# Shaping a minibinder interface on levansucrase

The starting design was a 71-residue minibinder that lay against a bacterial levansucrase, presenting two strands and a helix to a surface made largely of loops.

Target sequence, possibly one domain of the enzyme: MYLEKAKQYFQSAGILHSEEQFIDYPAVIAYEKEFRWSWMATQLNTFIVVSDFGDKEVGVQEIEYHLKNAFEYTKTHYKGWPRGLQSGIGVISIITSSNITPEAKAYCHGLKSGKKWAGFTVPVVVDTTTNEVFKFKSNPMWGRIYYPHFTKLIQNTVG

Starting binder sequence: GYIKIEENLEEKYLKLYYYLDDGSLFIDNEVDEDGFAEPDTNASVPYSEKLVEKVGRIFFKKTQKFYKKWQ

This is the structural model for those sequences.
Amino acid sequence: MYLEKAKQYFQSAGILHSEEQFIDYPAVIAYEKEFRWSWMATQLNTFIVVSDFGDKEVGVQEIEYHLKNAFEYTKTHYKGWPRGLQSGIGVISIITSSNITPEAKAYCHGLKSGKKWAGFTVPVVVDTTTNEVFKFKSNPMWGRIYYPHFTKLIQNTVG
Amino acid sequence: GYIKIEENLEEKYLKLYYYLDDGSLFIDNEVDEDGFAEPDTNASVPYSEKLVEKVGRIFFKKTQKFYKKWQ
């Protein structure tokens, strides 16, 4: 359900990158590039990895593993601008599951993964039994120039 | 406000800082030779999108000179 919804949005927005098994689960991946002067004159390169974990239990460890692998995927598939233009990196990790722990939900709200690896990483989980989306709170402590954009991408993908 | 620039020629990266008139850091950016940019605002200072854009245009010019230097 969420993979099909995400795929339809990514296709309509022209950002669909791939459909593949990602760390052993079906996934739909988007790649978006956008430039704004209000982003410190950077082109932000954003990968969105949506993975369907079915009924697998998703805790903090699963989120961090998914996010780490999504970041590594981004680094190997990123196509920055040549000739000295500034490029930012954003990674949105979205896991859908019917079995998400309370700790995993709190982890996503806290946005503790922030600027952990030379980029901006955003963990998200979606509880498929309630259709609730768990993501960072409205006033993050860092990366404030990009987070309204990430909110919009998440809403369009799974909201 | 004023700008501070730190250049690391060995590792080929540039750090740019913008300070407000009271000396507090408003925003910084680190850019490496591949063009990866890591802008970050000081959470203790009020956010201003207009000022970020103004500083961004200044930083952009500085990084262009830096890239030419590496050619």

Every structure and binding outcome described here was predicted by computer, and none was measured.

The binder's strand 4 paired with the target through backbone hydrogen bonds from G35 and A37 to target S87. Along that strand, binder F36 rested against target Y78 and I89, and binder P39 against target M40, I145 and Y146. Strand 3 reached target M40 and Q86, while the helix ran from target S38 and W37 across to G84.

Each design below was made from the best one so far, the incumbent, and compared with it.

## The helix and the paired strand

The first design changed V to A at position 52, where the binder's helix touched target M40 and I145. The mutation was predicted to impair binding. No reliable pose emerged, so the cause is uncertain, but this version of the binder may have needed valine's two extra carbons to cover that hydrophobic patch.

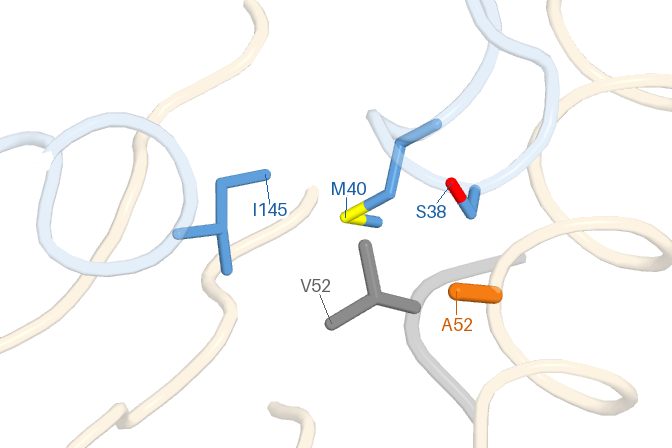
V to A at binder position 52 near target S38, M40 and I145, with the old side chain in gray, the new one in orange and target residues in blue. The close-ups each come from a single predicted structure, whose polar contacts are dashed; the text goes by what most predictions agree on, which may be fewer bonds.

On strand 4, F to M at position 36 replaced the ring lying against target Y78 and I89. This was predicted to be deleterious, and the binder could not be placed with confidence. Methionine is also hydrophobic, but a flexible chain may be a poor substitute for a flat, rigid ring beside a tyrosine.

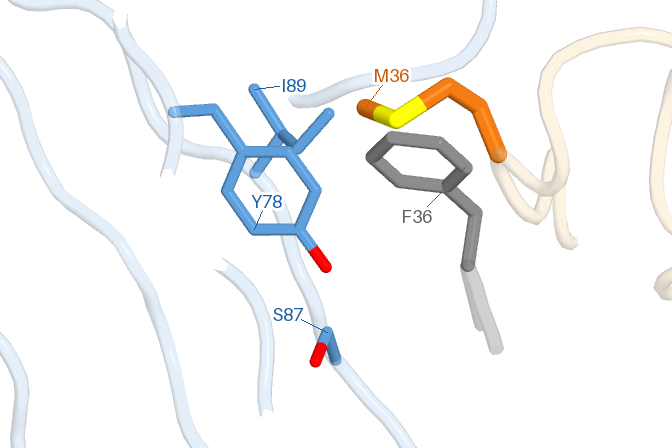
F to M at binder position 36, with the variant laid onto the earlier pose beside target Y78, S87 and I89.

The same exchange in the helix, F to M at position 60, removed a ring that contacted target W37, A41 and L85. It was predicted to destabilize the complex. The new contacts could not be established, although a broad aromatic face plausibly fills this space better than a thin chain.

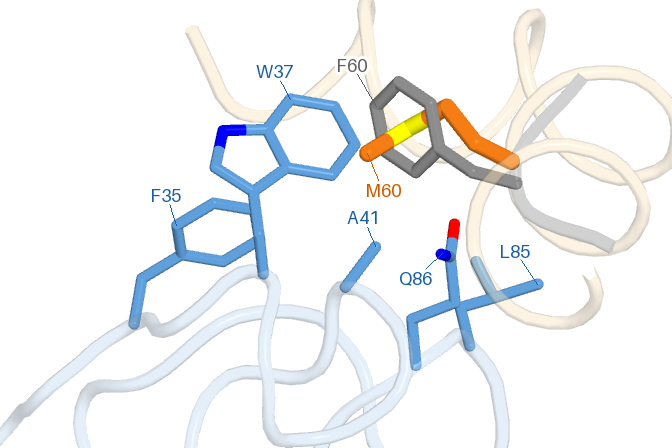
F to M at binder position 60 among target F35, W37, A41, L85 and Q86.

Farther along the helix, Y to R at position 67 altered the residue covering target G84. The mutation was predicted to be harmful and left the pose uncertain. Glycine exposes its backbone for a ring to lie against, a role that a mobile, charged arginine may fill less well.

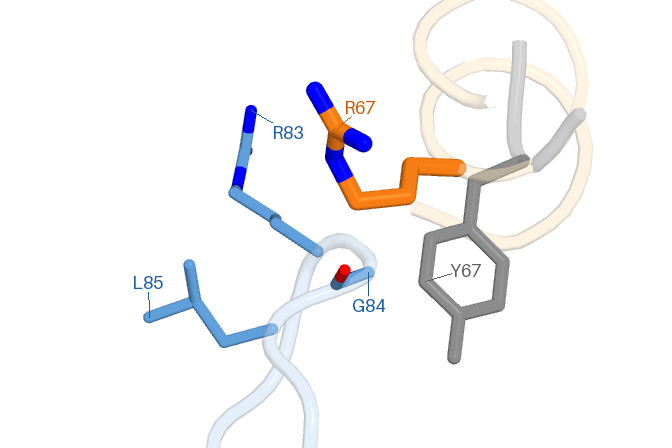
Y to R at binder position 67, with the variant laid onto the earlier pose near target R83, G84 and L85.

G to I at position 35 added a side chain where the binder's backbone bonded to target S87. The change was predicted to be neutral, so the starting design remained the incumbent. The isoleucine found no lasting partner, and binder V31 left target Q86, but binder N29 gained contact with target M40 and binder F36 with target R83. Such gains and losses may have cancelled.

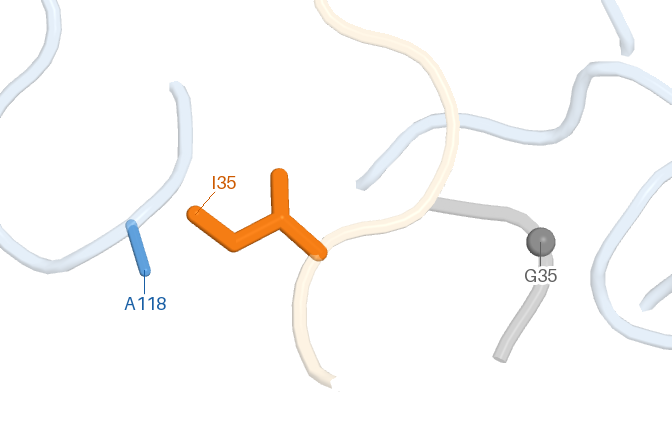
G to I at binder position 35 near target A118, with the old binder laid onto the new pose.

## Around target M40 and Q86

One design combined I to V at position 27, on strand 3 against target M40, with F to Y at position 60, in the helix against target W37, A41 and L85. Together they were predicted to improve binding, and this design became the incumbent.

The valine still touched target M40, while the tyrosine lay against target Q86. Binder G35 moved its backbone bond from target S87 to G84, and binder D34 formed a salt bridge with target K75. Unlike methionine, tyrosine preserved the ring at position 60, which may have mattered, but neither mutation can be credited alone.

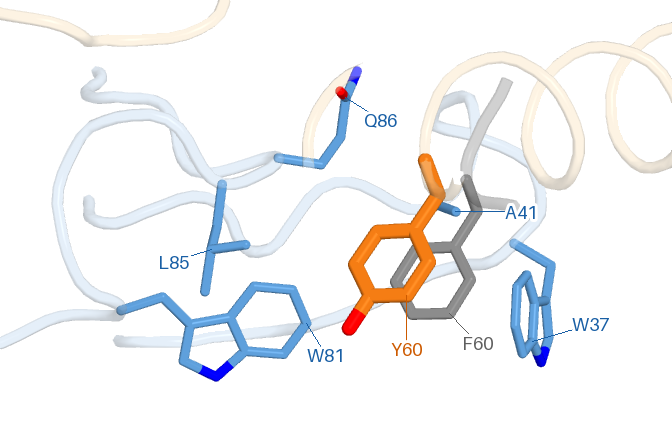
F to Y at binder position 60 among target W37, A41, W81, L85 and Q86.

Next, N to L at position 29 replaced a strand 3 amide that hydrogen-bonded to target Q86. This was predicted to be beneficial and was carried forward with binder V27 and Y60. The leucine settled against target M40. Binder G35 returned to target S87, binder A37 gained target T42, and binder P39 gained target W39, although the salt bridge to target K75 disappeared. Enclosing the nonpolar methionine was probably worth more than a hydrogen bond for which water could compete.

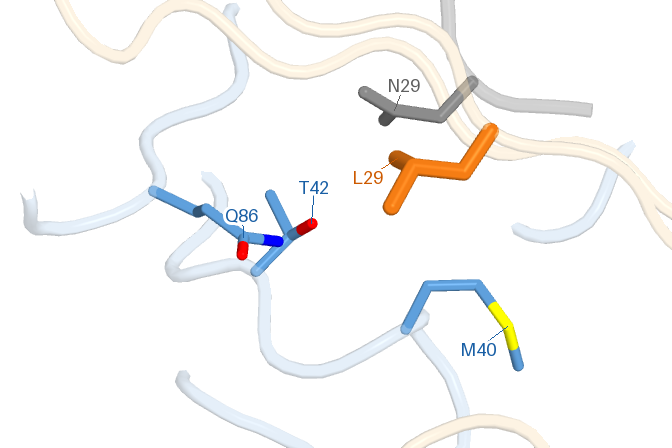
N to L at binder position 29 beside target M40, T42 and Q86.

## Along strand 4

T to I at position 41 changed a binder residue that leaned on target I145. The mutation was predicted to be strongly deleterious. With no dependable pose, contacts could not explain the result. Both side chains are beta-branched and suit strands, so the added bulk or the missing hydroxyl may have been responsible. A hydrophobic neighbor does not guarantee room for a larger hydrophobic residue.

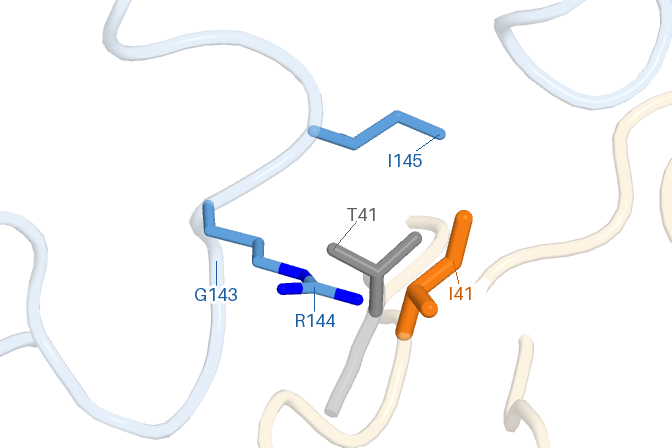
T to I at binder position 41 beside target G143, R144 and I145.

Binder A37 sat against target T42 and Q86 while its backbone paired with target S87. Changing A to Q at position 37 was predicted to destabilize the complex severely. The binder shifted, the glutamine met target A118, and the backbone bonds to target S87 were lost. Binder F36 also left target Y78 and I89. The paired strands apparently left too little space for a long side chain.

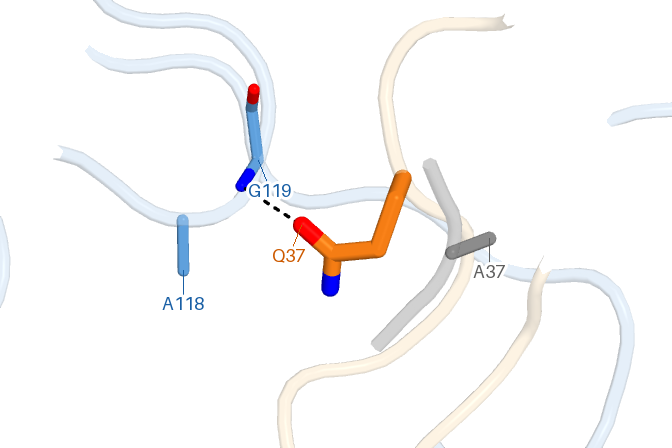
A to Q at binder position 37 near target A118 and G119, with the old binder laid onto the new pose.

Another design joined E to S at position 38, which touched target K115 and A118, with V to T at position 52, which now touched target S38 and M40. The pair was predicted to impair binding. The serine hydrogen-bonded to the backbone of target W117, and the threonine kept valine's partners while adding target I145, but binder P39 lost target W39. Removing a negative charge near lysine or placing a hydroxyl beside methionine could each have carried a cost.

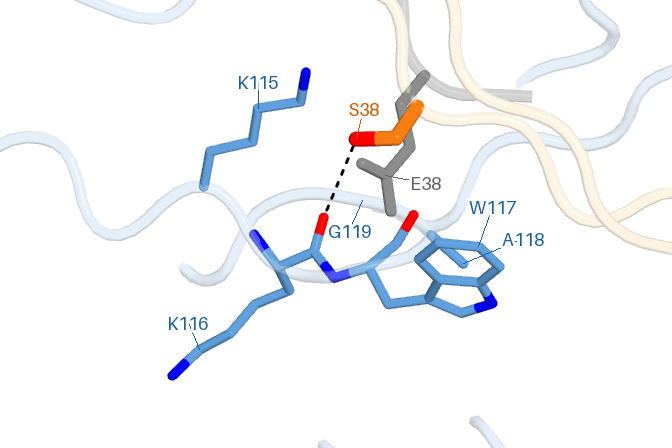
E to S at binder position 38 alongside target K115 through G119.

D to S at position 40 affected a binder residue that only grazed target G143, R144 and I145. It was predicted to be very harmful. The serine contacted target W142, while binder L29, A37 and P39 lost their respective contacts with target M40, T42 and W39. The aspartate may have helped position the strand, perhaps through attraction to nearby positive charges, despite making little direct contact.

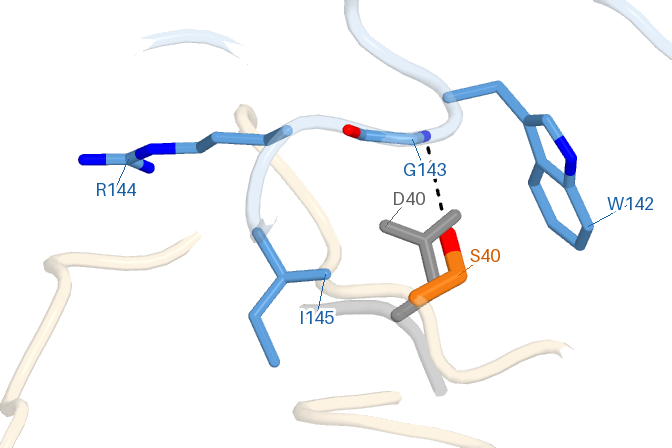
D to S at binder position 40 near target W142, G143, R144 and I145.

## The methionine patch and the adjoining strand

Two binder residues touching target M40 changed together, L to Y at position 29 and F to M at position 59. This design was predicted to impair binding greatly. Neither replacement retained that contact: the tyrosine rested on target Q86, and the new methionine merely brushed it. Uncovering target M40 from both the strand and the helix was a likely cause, though the two effects could not be separated.

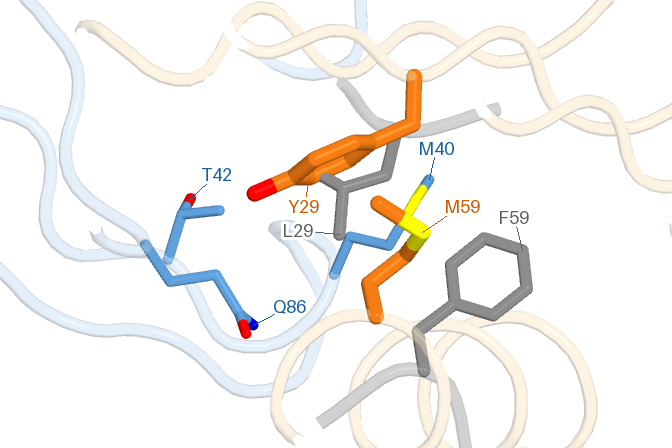
L to Y at binder position 29 and F to M at position 59 around target M40, T42 and Q86.

L to H at position 29 was then paired with V to E at position 52. Both old residues contacted target M40, and the valine also met target S38. The combination was predicted to be deleterious. The histidine stayed on target M40 and hydrogen-bonded to target Q86, while the glutamate kept only target S38 and binder V55 reached the methionine. Bringing polar groups into this greasy patch may have cost more in lost hydration than the new bond returned.

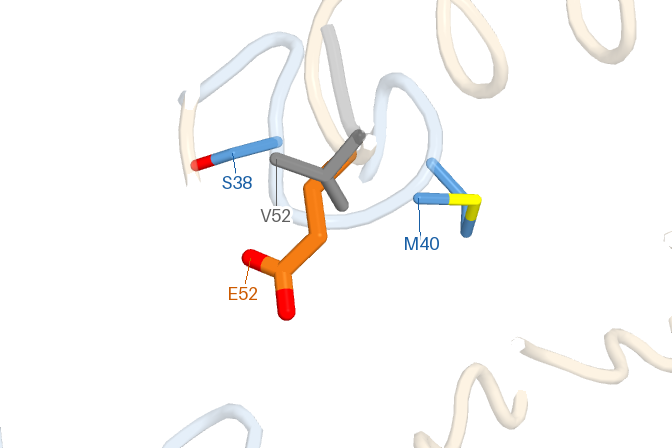
V to E at binder position 52 beside target S38 and M40.

A to N at position 37 revisited the alanine nestled against target T42 and Q86 and bonded to target S87. The mutation was predicted to destabilize the complex. The pose moved again, taking the asparagine to target K115, and binder G35 lost its bond to target S87. Binder L29 also slid from target M40 to Q86. As with glutamine, the side chain seemed too large for the original strand pairing.

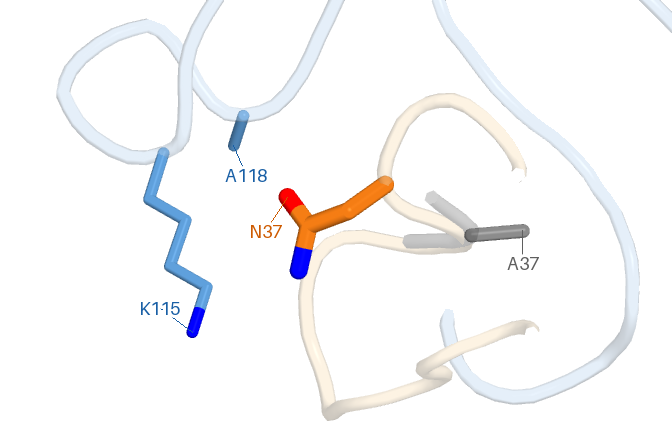
A to N at binder position 37 near target K115 and A118, with the old binder laid onto the new pose.

## The helix face and its neighbors

V to A at position 52 was now made in a binder carrying V27, L29 and Y60, where the valine contacted target S38 and M40. In this setting it was predicted to stabilize the complex, and the design became the incumbent.

The alanine touched only target S38, but binder V55 took up contact with target M40. Binder E49 gained a hydrogen bond to target S38 and binder E53 met target W37, while binder E38 lost target K115. The same mutation had been predicted to be harmful in the starting design. Possibly, with L29 now helping to cover the methionine, valine was dispensable and a smaller residue let the helix settle. A mutation's effect can reverse once its neighbors change.

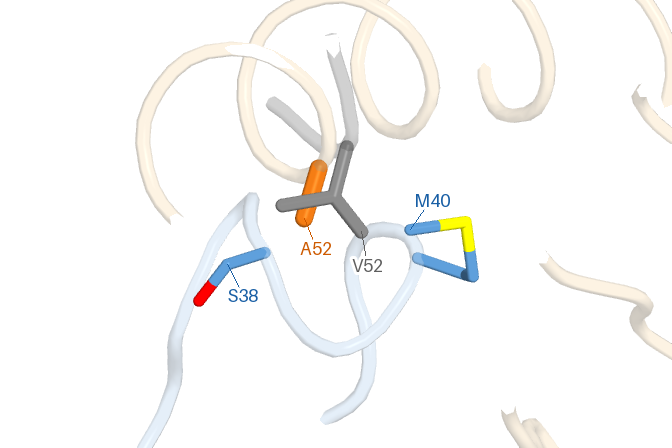
V to A at binder position 52 beside target S38 and M40.

Q to I at position 64 removed a helix side chain that hydrogen-bonded to the backbone of target G84. It was predicted to be harmless but offered no gain, so the glutamine stayed. The isolatine made no persistent contact with the target, suggesting that the original bond contributed little.

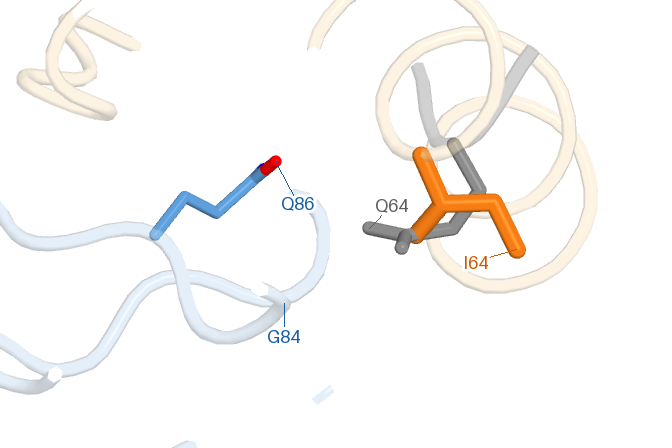
Q to I at binder position 64 near target G84 and Q86.

A to G at position 37 came together with Y to L at position 60. The alanine had contacted target T42, Q86 and S87, and the tyrosine by now lay against target W37 and A41. The pair was predicted to be highly deleterious. In a shifted pose, the glycine had no stable partner and binder G35 lost target S87. The leucine touched target A41 and Q86, with a backbone hydrogen bond to the latter. Glycine may have loosened the strand, and losing the ring may have weakened the helix's predicted hold.

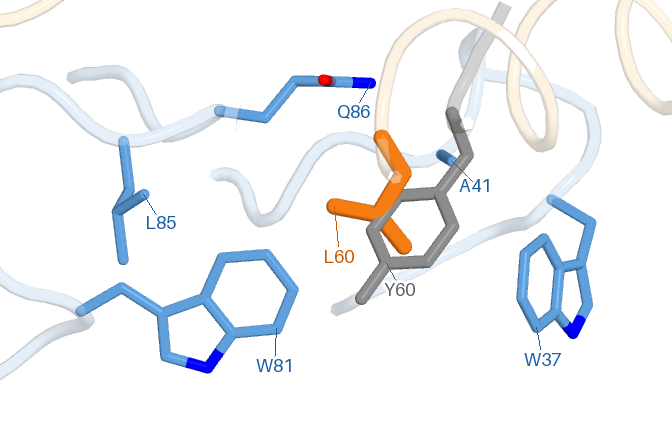
Y to L at binder position 60 among target W37, A41, W81, L85 and Q86.

Another design coupled V to F at position 27, against target M40, with A to V at position 52, against target S38. It was predicted to destabilize the complex greatly, and no trustworthy pose was found. Restoring valine undid a change predicted to be helpful, and the bulky phenylalanine may also have crowded the methionine.

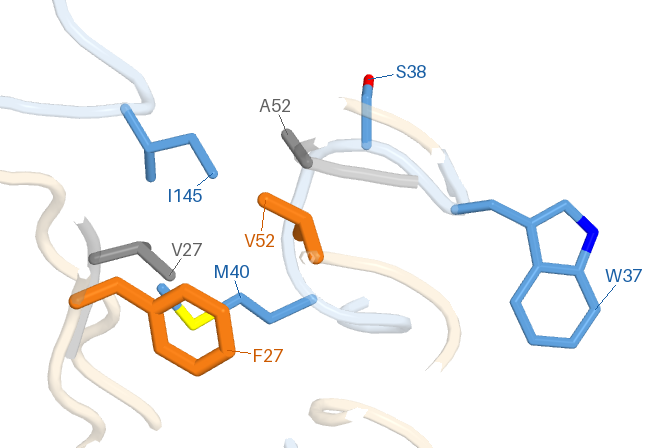
V to F at binder position 27 and A to V at position 52 near target W37, S38, M40 and I145.

V to A at position 31, a strand 3 site in faint contact with target Q86, accompanied A to M at position 52, next to target S38. These mutations were predicted to impair binding severely, and the binder's placement was unresolved. A long side chain at position 52 may have obstructed the helix, but trading valine for alanine could also have made the strand less stable.

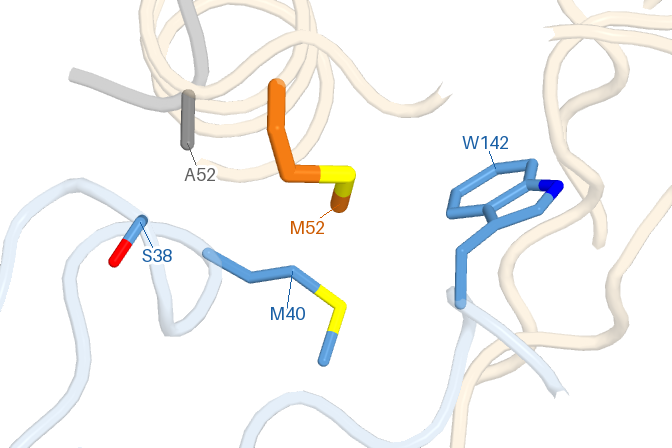
A to M at binder position 52 near target S38, M40 and W142.

## The interface as a whole

The best design carried I to V at position 27, N to L at position 29, V to A at position 52 and F to Y at position 60. Together these were predicted to improve binding greatly over the start, and the complex was modelled with confidence.

Final binder sequence: GYIKIEENLEEKYLKLYYYLDDGSLFVDLEVDEDGFAEPDTNASVPYSEKLAEKVGRIFYKKTQKFYKKWQ

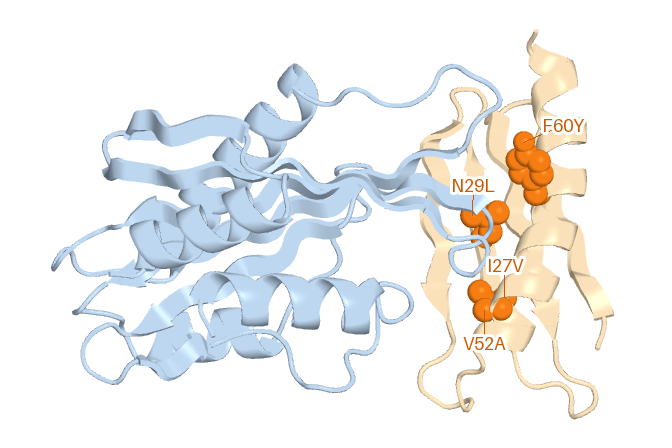
The whole final complex, with the target in pale blue, the binder in pale orange and side chains that differ from the start as orange spheres.

The predictions favored a binder that paired a strand with target S87 and kept alanine at position 37, where larger amides displaced the pose. Binder F36 and P39 flanked this pairing with hydrophobic contacts, and binder D40 and T41 were best left in place despite their modest contacts.

Around target M40, the favored arrangement was a nonpolar enclosure of binder V27, L29, V55 and F59, with a small alanine at position 52 once the other mutations were present. Aromatic rings were preferred at binder position 60, facing target W37 and A41, and at position 67, over target G84. Binder positions 35 and 64 each tolerated isoleucine.

The predictions argued against replacing these rings with flexible chains or crowding the paired strand. Less directly, because those mutations came in pairs, they also disfavored bulky or polar replacements around target M40.